Our target is a Barwin domain-containing protein from the Agaricomycetes, a class of fungi. Its site is a patchwork of strands, loops and bits of helix, where aromatic rings lie alongside acidic side chains and exposed backbone.

The target's sequence is: MFKFVPSVVAATLALSTVVSAKPIPASLVARDFQGQGTFYYQGGAFGACGQVHQDSDFIIALPESQYNGGSHCGQSVTITDQSTGNTQTATVADLCPGCSGDSIDMSVGLFTSFAAESVGVIPVSWNYN

We start from this 72-residue minibinder: SLLEMLDEIREEIYEEIKAVREDILERIQRLAENGGDDEEEKEEIRRKREELNELRGEYYMVLFLKEIVEQQ

Co-folded model of the target and the binder:
């Protein structure tokens, strides 16, 4: 079994335990996700999480890297506009198939709480609550 | 198989979504460089966002259909 074999896996685990003897910086363990914040119109349409929302609702669509089959649907998130420091909370309600990395798509109501529609994209950090 | 056909359709829609989204972001960048003063570009961005919304609806429908087929 893997626990009795001194393999590459066992050596990797030994290196991990040696590294863990030093304090891990909080910024490496508890770091927020970072990316672009864009917006979309929900328009009362069926969302990927299976609910209908209005453009005025505070919701986000997750990138595919975070969506994980909808496991975060209904979960609260905190979003910071990195250009201003302003924060908002929102609910995961959708999937953004074209969002790269950890970028998120916001309902227009949520986005406009941060910036005018004409701005189109803001730098964000965010995490689940 | 039906799941394979649905997944091929999903992938085609995904690539279209990605292309439209990239186009929107490029146009936003150009608009910002022009001081936000190009009304034709604003109108084109609006039309592209509508197109993107329709494509997302199609994508979600395909995901839903795949789920139904997988549960049978």
């Amino acid at each position: 079994m893997f626990k009795f074999v001194p393999s590459v896996v066992a050596a990797t685990l030994a290196l991990s335990t040696v590294v863990s003897a030093k304090p891990i910086p909080a910024s490496l363990v508890a770091r927020d996700f970072q990316g672009q914040g864009t917006f979309y119109y929900q328009g009362g349409a069926f969302g990927a999480c299976g609910q209908v929302h209005q453009d005025s609702d505070f919701i986000i669509a997750l990138p595919e890297s975070q969506y994980n089959g909808g496991s975060h649907c209904g979960q609260s998130v905190t979003i910071t506009d990195q250009s201003t420091g302003n924060t908002q909370t929102a609910t995961v309600a959708d999937l953004c198939p074209g969002c790269s990395g950890d970028s998120i798509d916001m309902s227009v109501g949520l986005f406009t709480s941060f910036a005018a529609e004409s701005v189109g994209v803001i730098p964000v950090s965010w995490n689940y609550n | 198989s039906l799941l394979e056909m649905l997944d091929e359709i999903r992938e085609e829609i995904y690539e279209e979504i990605k292309a439209v989204r990239e186009d929107i972001l490029e146009r936003i960048q150009r608009l910002a460089e022009n001081g936000g003063d190009d009304e034709e570009e604003k109108e084109e961005i609006r039309r592209k966002r509508e197109e993107l919304n329709e494509l997302r609806g199609e994508y979600y429908m395909v995901l839903f259909l795949k789920e139904i087929v997988e549960q049978q």

All the structures here are computed, so take every effect on binding as a prediction, not a measurement.

Two binder helices face the site. The first runs past the target's P97, G98, T38 and G120, while the second meets its F39 to Y41 strand and the loop around L95. Each design is built on the running best and compared with it.

Introduce K18N into the binder's first helix and what you get is a decline in predicted binding. The lysine has no lasting contact with the target, and the asparagine only grazes the target's G98. Binder N53 even gains a hydrogen bond, so the contacts don't explain the loss. We keep the starting design.

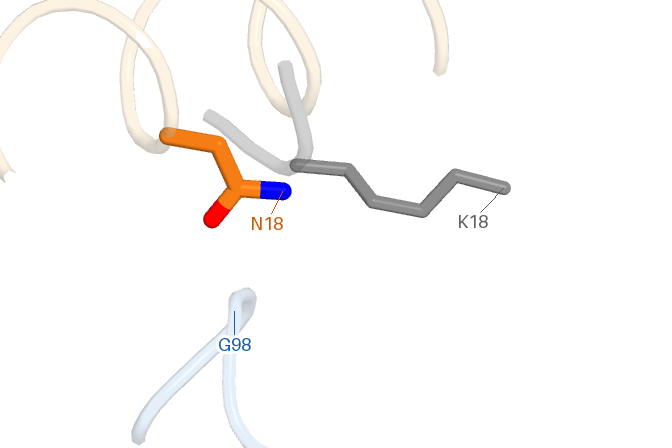
K18N near target G98, with the old side chain in gray, the new one in orange and the target's residues in blue. In every panel, a dashed line is a polar contact in that particular model; the text counts only contacts that most of the models share.

The Y14R variant, modelled with the target, seems no different as a binder. Like the tyrosine, this first-helix arginine rests on target P97, and it adds a hydrogen bond to that residue's backbone and a salt bridge to target E64. Meanwhile binder R21 loses its hold on target G98, so gains and losses may cancel. The tyrosine stays.

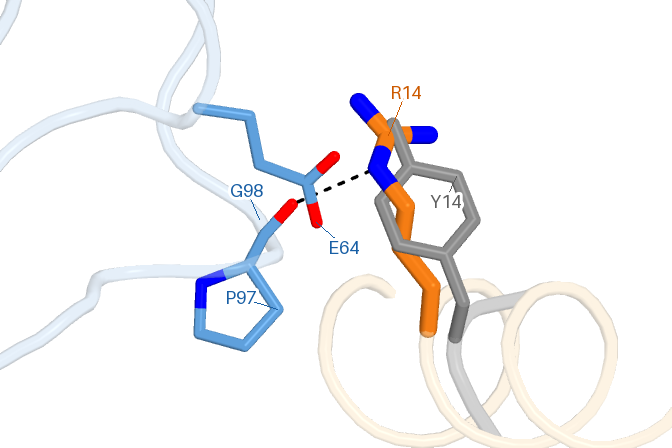
Y14R beside target E64, P97 and G98.

For R49K with Y60W, both in the second helix, the computed result is far weaker binding. Binder R49 had lain against target F39 and Y41, and binder Y60 had hydrogen-bonded to target D94 and the L95 backbone. The variant cannot be placed reliably. Losing either the guanidinium or the hydroxyl could matter, but we can't separate the two.

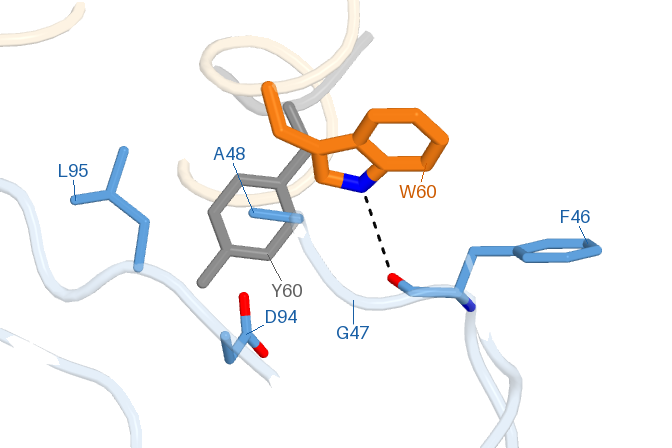
Y60W among target F46, G47, A48, D94 and L95.

Introduce R21P and you get a steep drop in predicted binding. From the first helix, the arginine forms a salt bridge with target D105 and hydrogen bonds with target T38 and the G98 backbone. Proline offers none of that chemistry and may also bend the helix. No dependable model of the complex emerges.

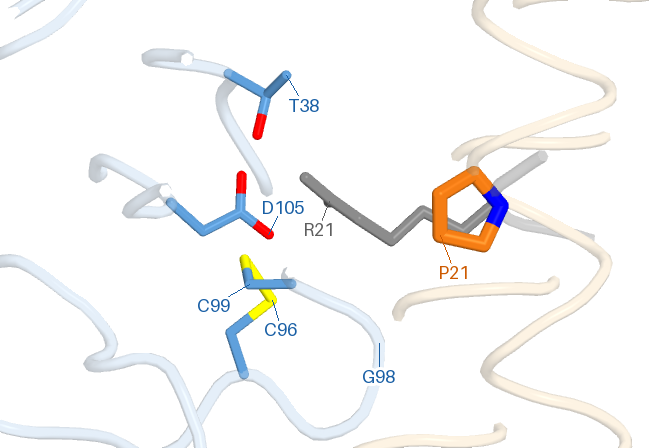
R21P laid onto the earlier design's pose, near target T38, G98 and D105.

The design combining I28P and N53Q, modelled in the complex, appears to be a stronger binder. In the first helix, position 28 trades packing on target G120 for a faint touch on target S118. In the second, position 53 stays against target Y41 but loses its backbone hydrogen bond, while binder R46 gains a hydrogen bond to that tyrosine. Neither change can claim the credit alone, and both enter the running best.

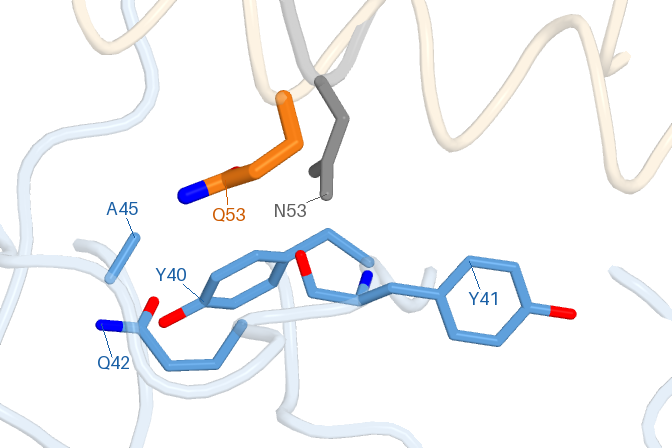
N53Q beside target Y40, Y41, Q42 and A45.

Computed for R56E: much weaker binding. This second-helix arginine lies on target Y40 and C96, hydrogen-bonds to the target's L95 backbone and pairs with its D105. With glutamate, the binder's placement becomes uncertain, plausibly because one negative charge would now face another.

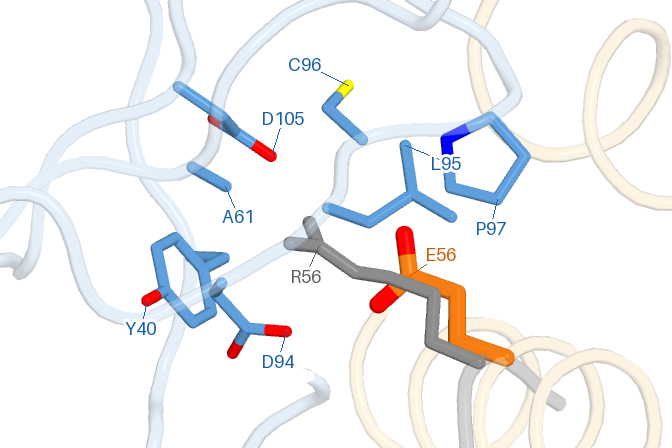
R56E with target Y40, L95, C96 and D105.

Put in R49I and predicted binding falls sharply. The arginine had hydrogen-bonded to the backbone of target F39 and leaned on target F39 and Y41, whereas the isoleucine design has no trustworthy bound structure. A branched, nonpolar side chain may sit badly against this strand's polar backbone.

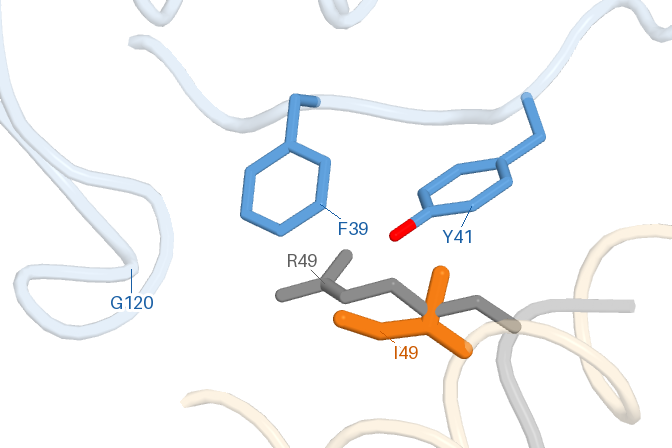
R49I near target F39, Y41 and G120.

The R49S variant, as modelled, looks like a stronger binder. Serine gives up the contacts with target F39 but stays against target Y41. Binder P28 now settles onto target F39 and S118, although binder R46 and R56 shed some contacts. So arginine is dispensable here, and perhaps a small polar residue lets the helices seat in a way isoleucine doesn't. R49S joins the running best.

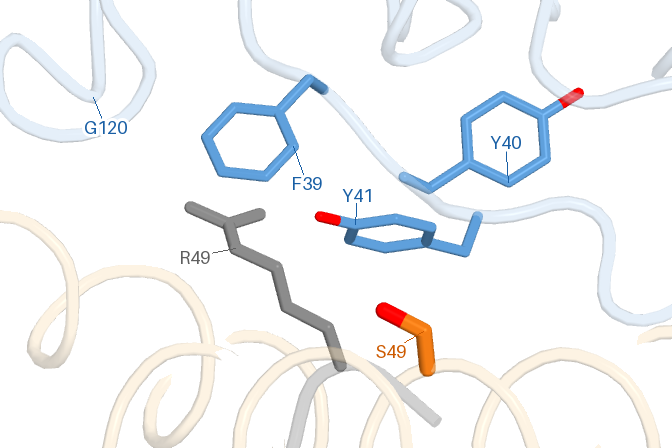
R49S near target F39, Y40, Y41 and G120.

For Y14F, computed binding is essentially unaltered. Either ring rests on target P97, which suggests that the hydroxyl contributes little. We stay with tyrosine.

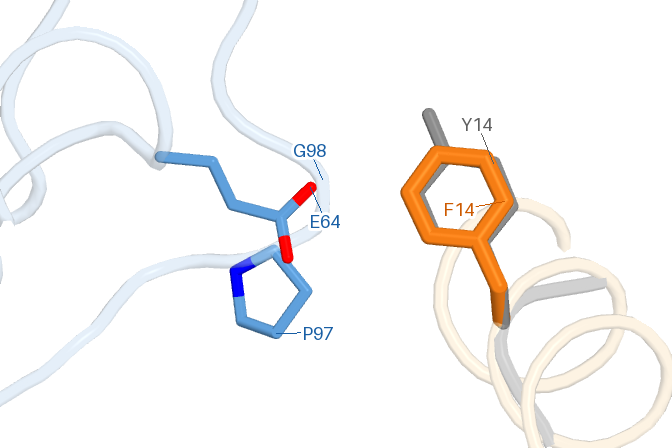
Y14F beside target E64, P97 and G98.

Introduce R21V together with G36T and you get a large predicted decline. Valine cannot reproduce the arginine's polar links to target T38, G98 and D105, while the glycine, in the binder's loop, had only brushed target S118. That makes position 21 the likelier cause, but the changes come together and the new complex is too uncertain to read.

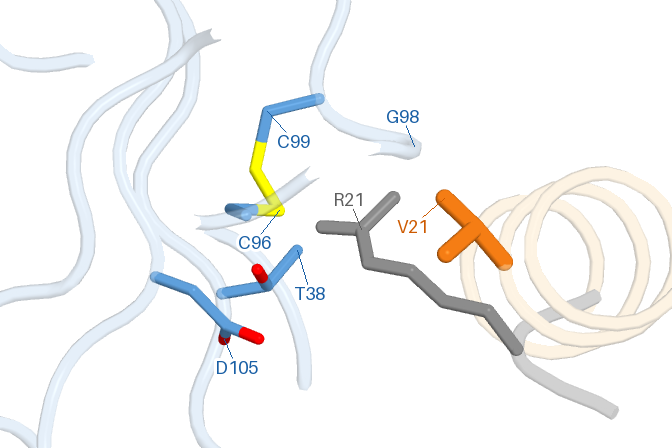
R21V with target T38, C96, G98, C99 and D105.

Modelled with the target, R56T is seemingly a far weaker binder. Threonine still touches target P97, but the packing on target C96 and the salt bridge to target D105 are gone. One turn along the helix, binder Y60 also loses its hydrogen bonds to target D94 and L95, so the arginine may help hold its neighbour in place.

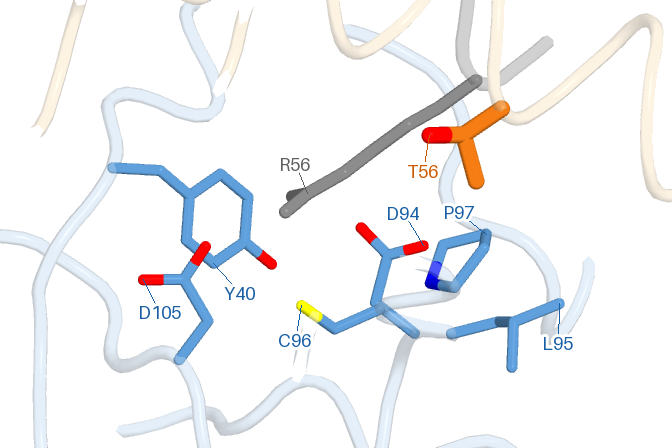
R56T among target D94, L95, C96, P97 and D105.

Computed for R21Y: far weaker binding to the target. Tyrosine preserves a hydrogen bond to target T38 and some packing on target G98. It loses the target's D105 salt bridge, G98 backbone bond and contacts with C96 and C99. Apparently size and a hydroxyl cannot replace arginine's charge and flexible reach.

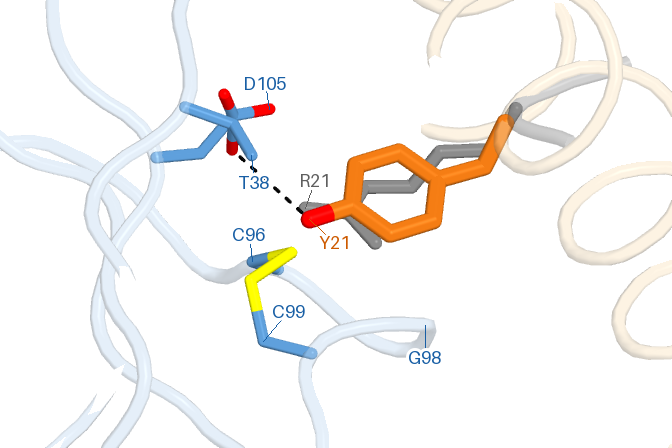
R21Y with target T38, C96, G98, C99 and D105.

Combine P28L with R56A and predicted binding drops a long way. The proline had nestled against target F39, S118 and G120, and the arginine had paired with target D105. The model finds no convincing arrangement for the variant. The other replacements at 56 suggest that alanine could account for the loss, leaving leucine's own effect unknown.

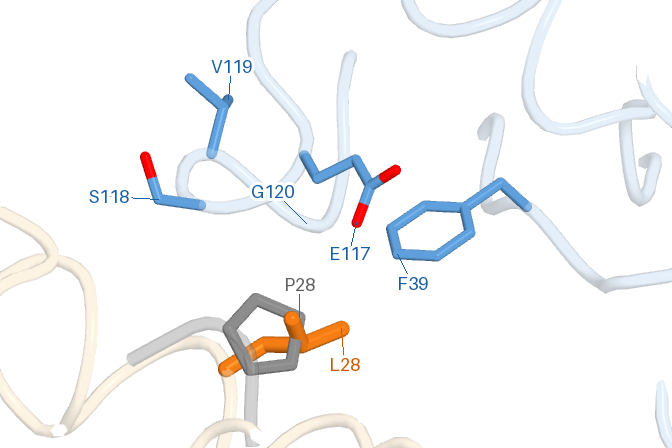
P28L near target F39, E117, S118 and G120.

The Q53R variant, in the modelled complex, comes out as a weaker binder. In the running best, the glutamine lies against target Y40 and A45. Arginine keeps the latter but shifts from target Y40 to Q42, and binder P28 slips off target S118. The longer side chain may be too much for this space.

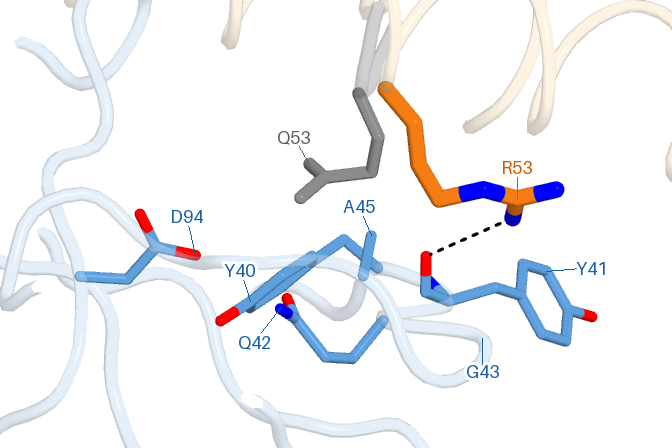
Q53R beside target Y40, Y41, Q42 and A45.

For Q53N, the computation gives tighter binding. Asparagine, the original residue, keeps the packing on target Y40 and A45 and adds hydrogen bonds to the backbone of target Y41 and Q42. Being one methylene shorter probably puts its amide at a better distance. This hints that the earlier paired gain came from I28P, though position 49 has changed since. Q53N goes into the running best.

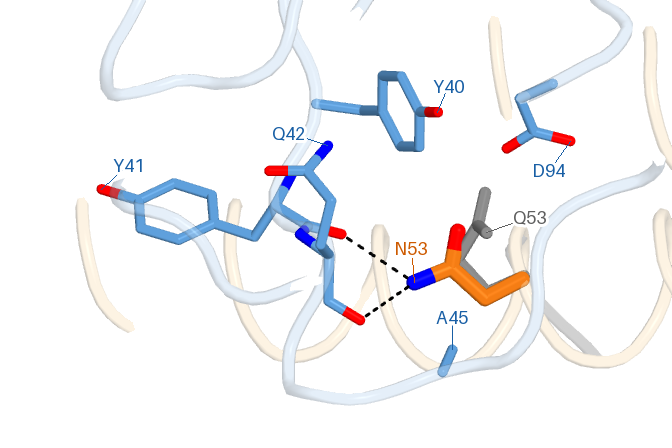
Q53N beside target Y40, Y41, Q42 and A45.

Introduce G36Y in the binder's loop and what follows is a decline in predicted binding. Tyrosine, like glycine, only skims target S118, but the first helix rearranges its contacts. It gains some with target F39 and Y41, while binder P28 leaves target S118 and G120 for E117. Glycine's flexibility may help the loop position that helix, and we keep it.

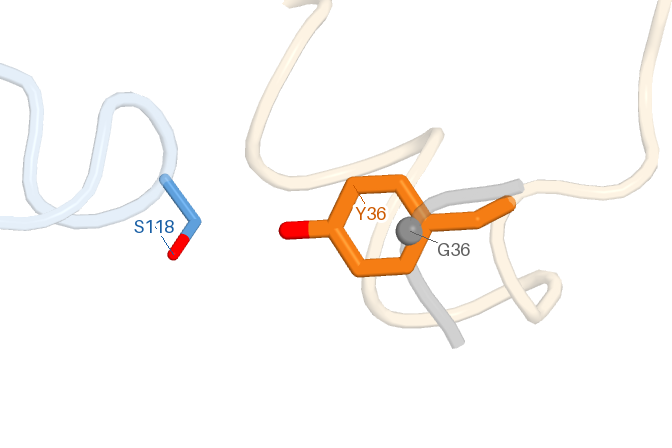
G36Y near target S118, with the old binder laid onto the new pose.

Computed for L25M: about the same binding. Leucine and methionine both lie against target T38 from the first helix, so either hydrophobic side chain seems to serve. The leucine remains.

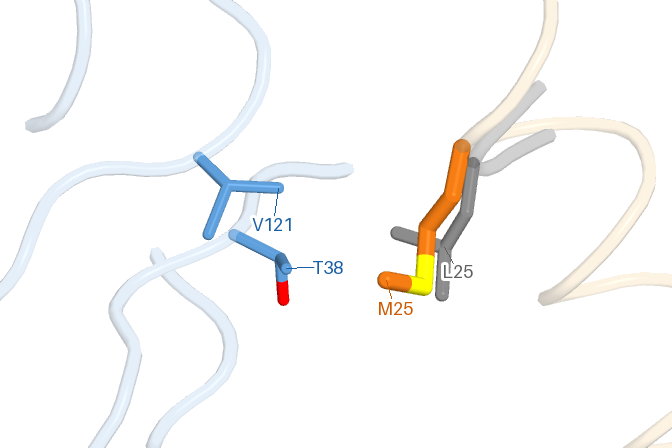
L25M near target T38 and V121.

The overall best design therefore carries I28P and R49S, with position 53 back at asparagine. It is predicted to bind far better than the start, and its interface is modelled with confidence.

Its sequence is: SLLEMLDEIREEIYEEIKAVREDILERPQRLAENGGDDEEEKEEIRRKSEELNELRGEYYMVLFLKEIVEQQ

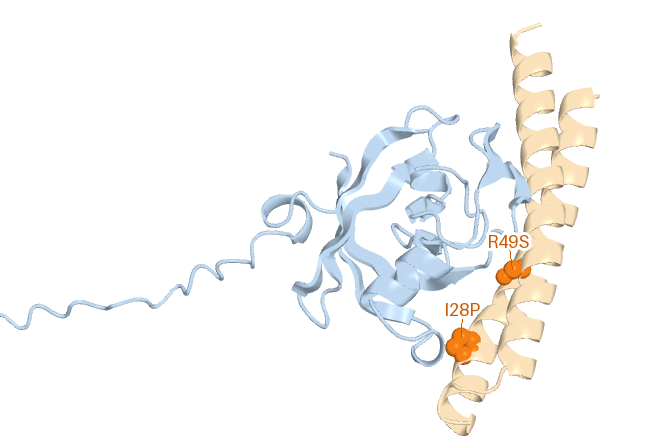
The whole final complex, with the target in pale blue, the binder in pale orange and the side chains that differ from the start as orange spheres.

So what does this target want? Above all, the predictions favor arginines at binder positions 21 and 56, one from each helix, converging on target D105. Along the target's Y40 to Q42 stretch they favor short polar side chains, S49 and N53, both of which hydrogen-bond to its backbone in the best design. That design also sets binder P28 against target F39, S118 and G120, and binder Y59 and Y60 against target L95, with hydrogen bonds to target E64 and D94 respectively, although none of those three positions is changed on its own.

Binder positions 14 and 25 look more forgiving, as long as they still cover target P97 and T38. What the predictions advise against is replacing either central arginine, or putting asparagine at binder position 18, tyrosine at 36, isoleucine at 49 or arginine at 53.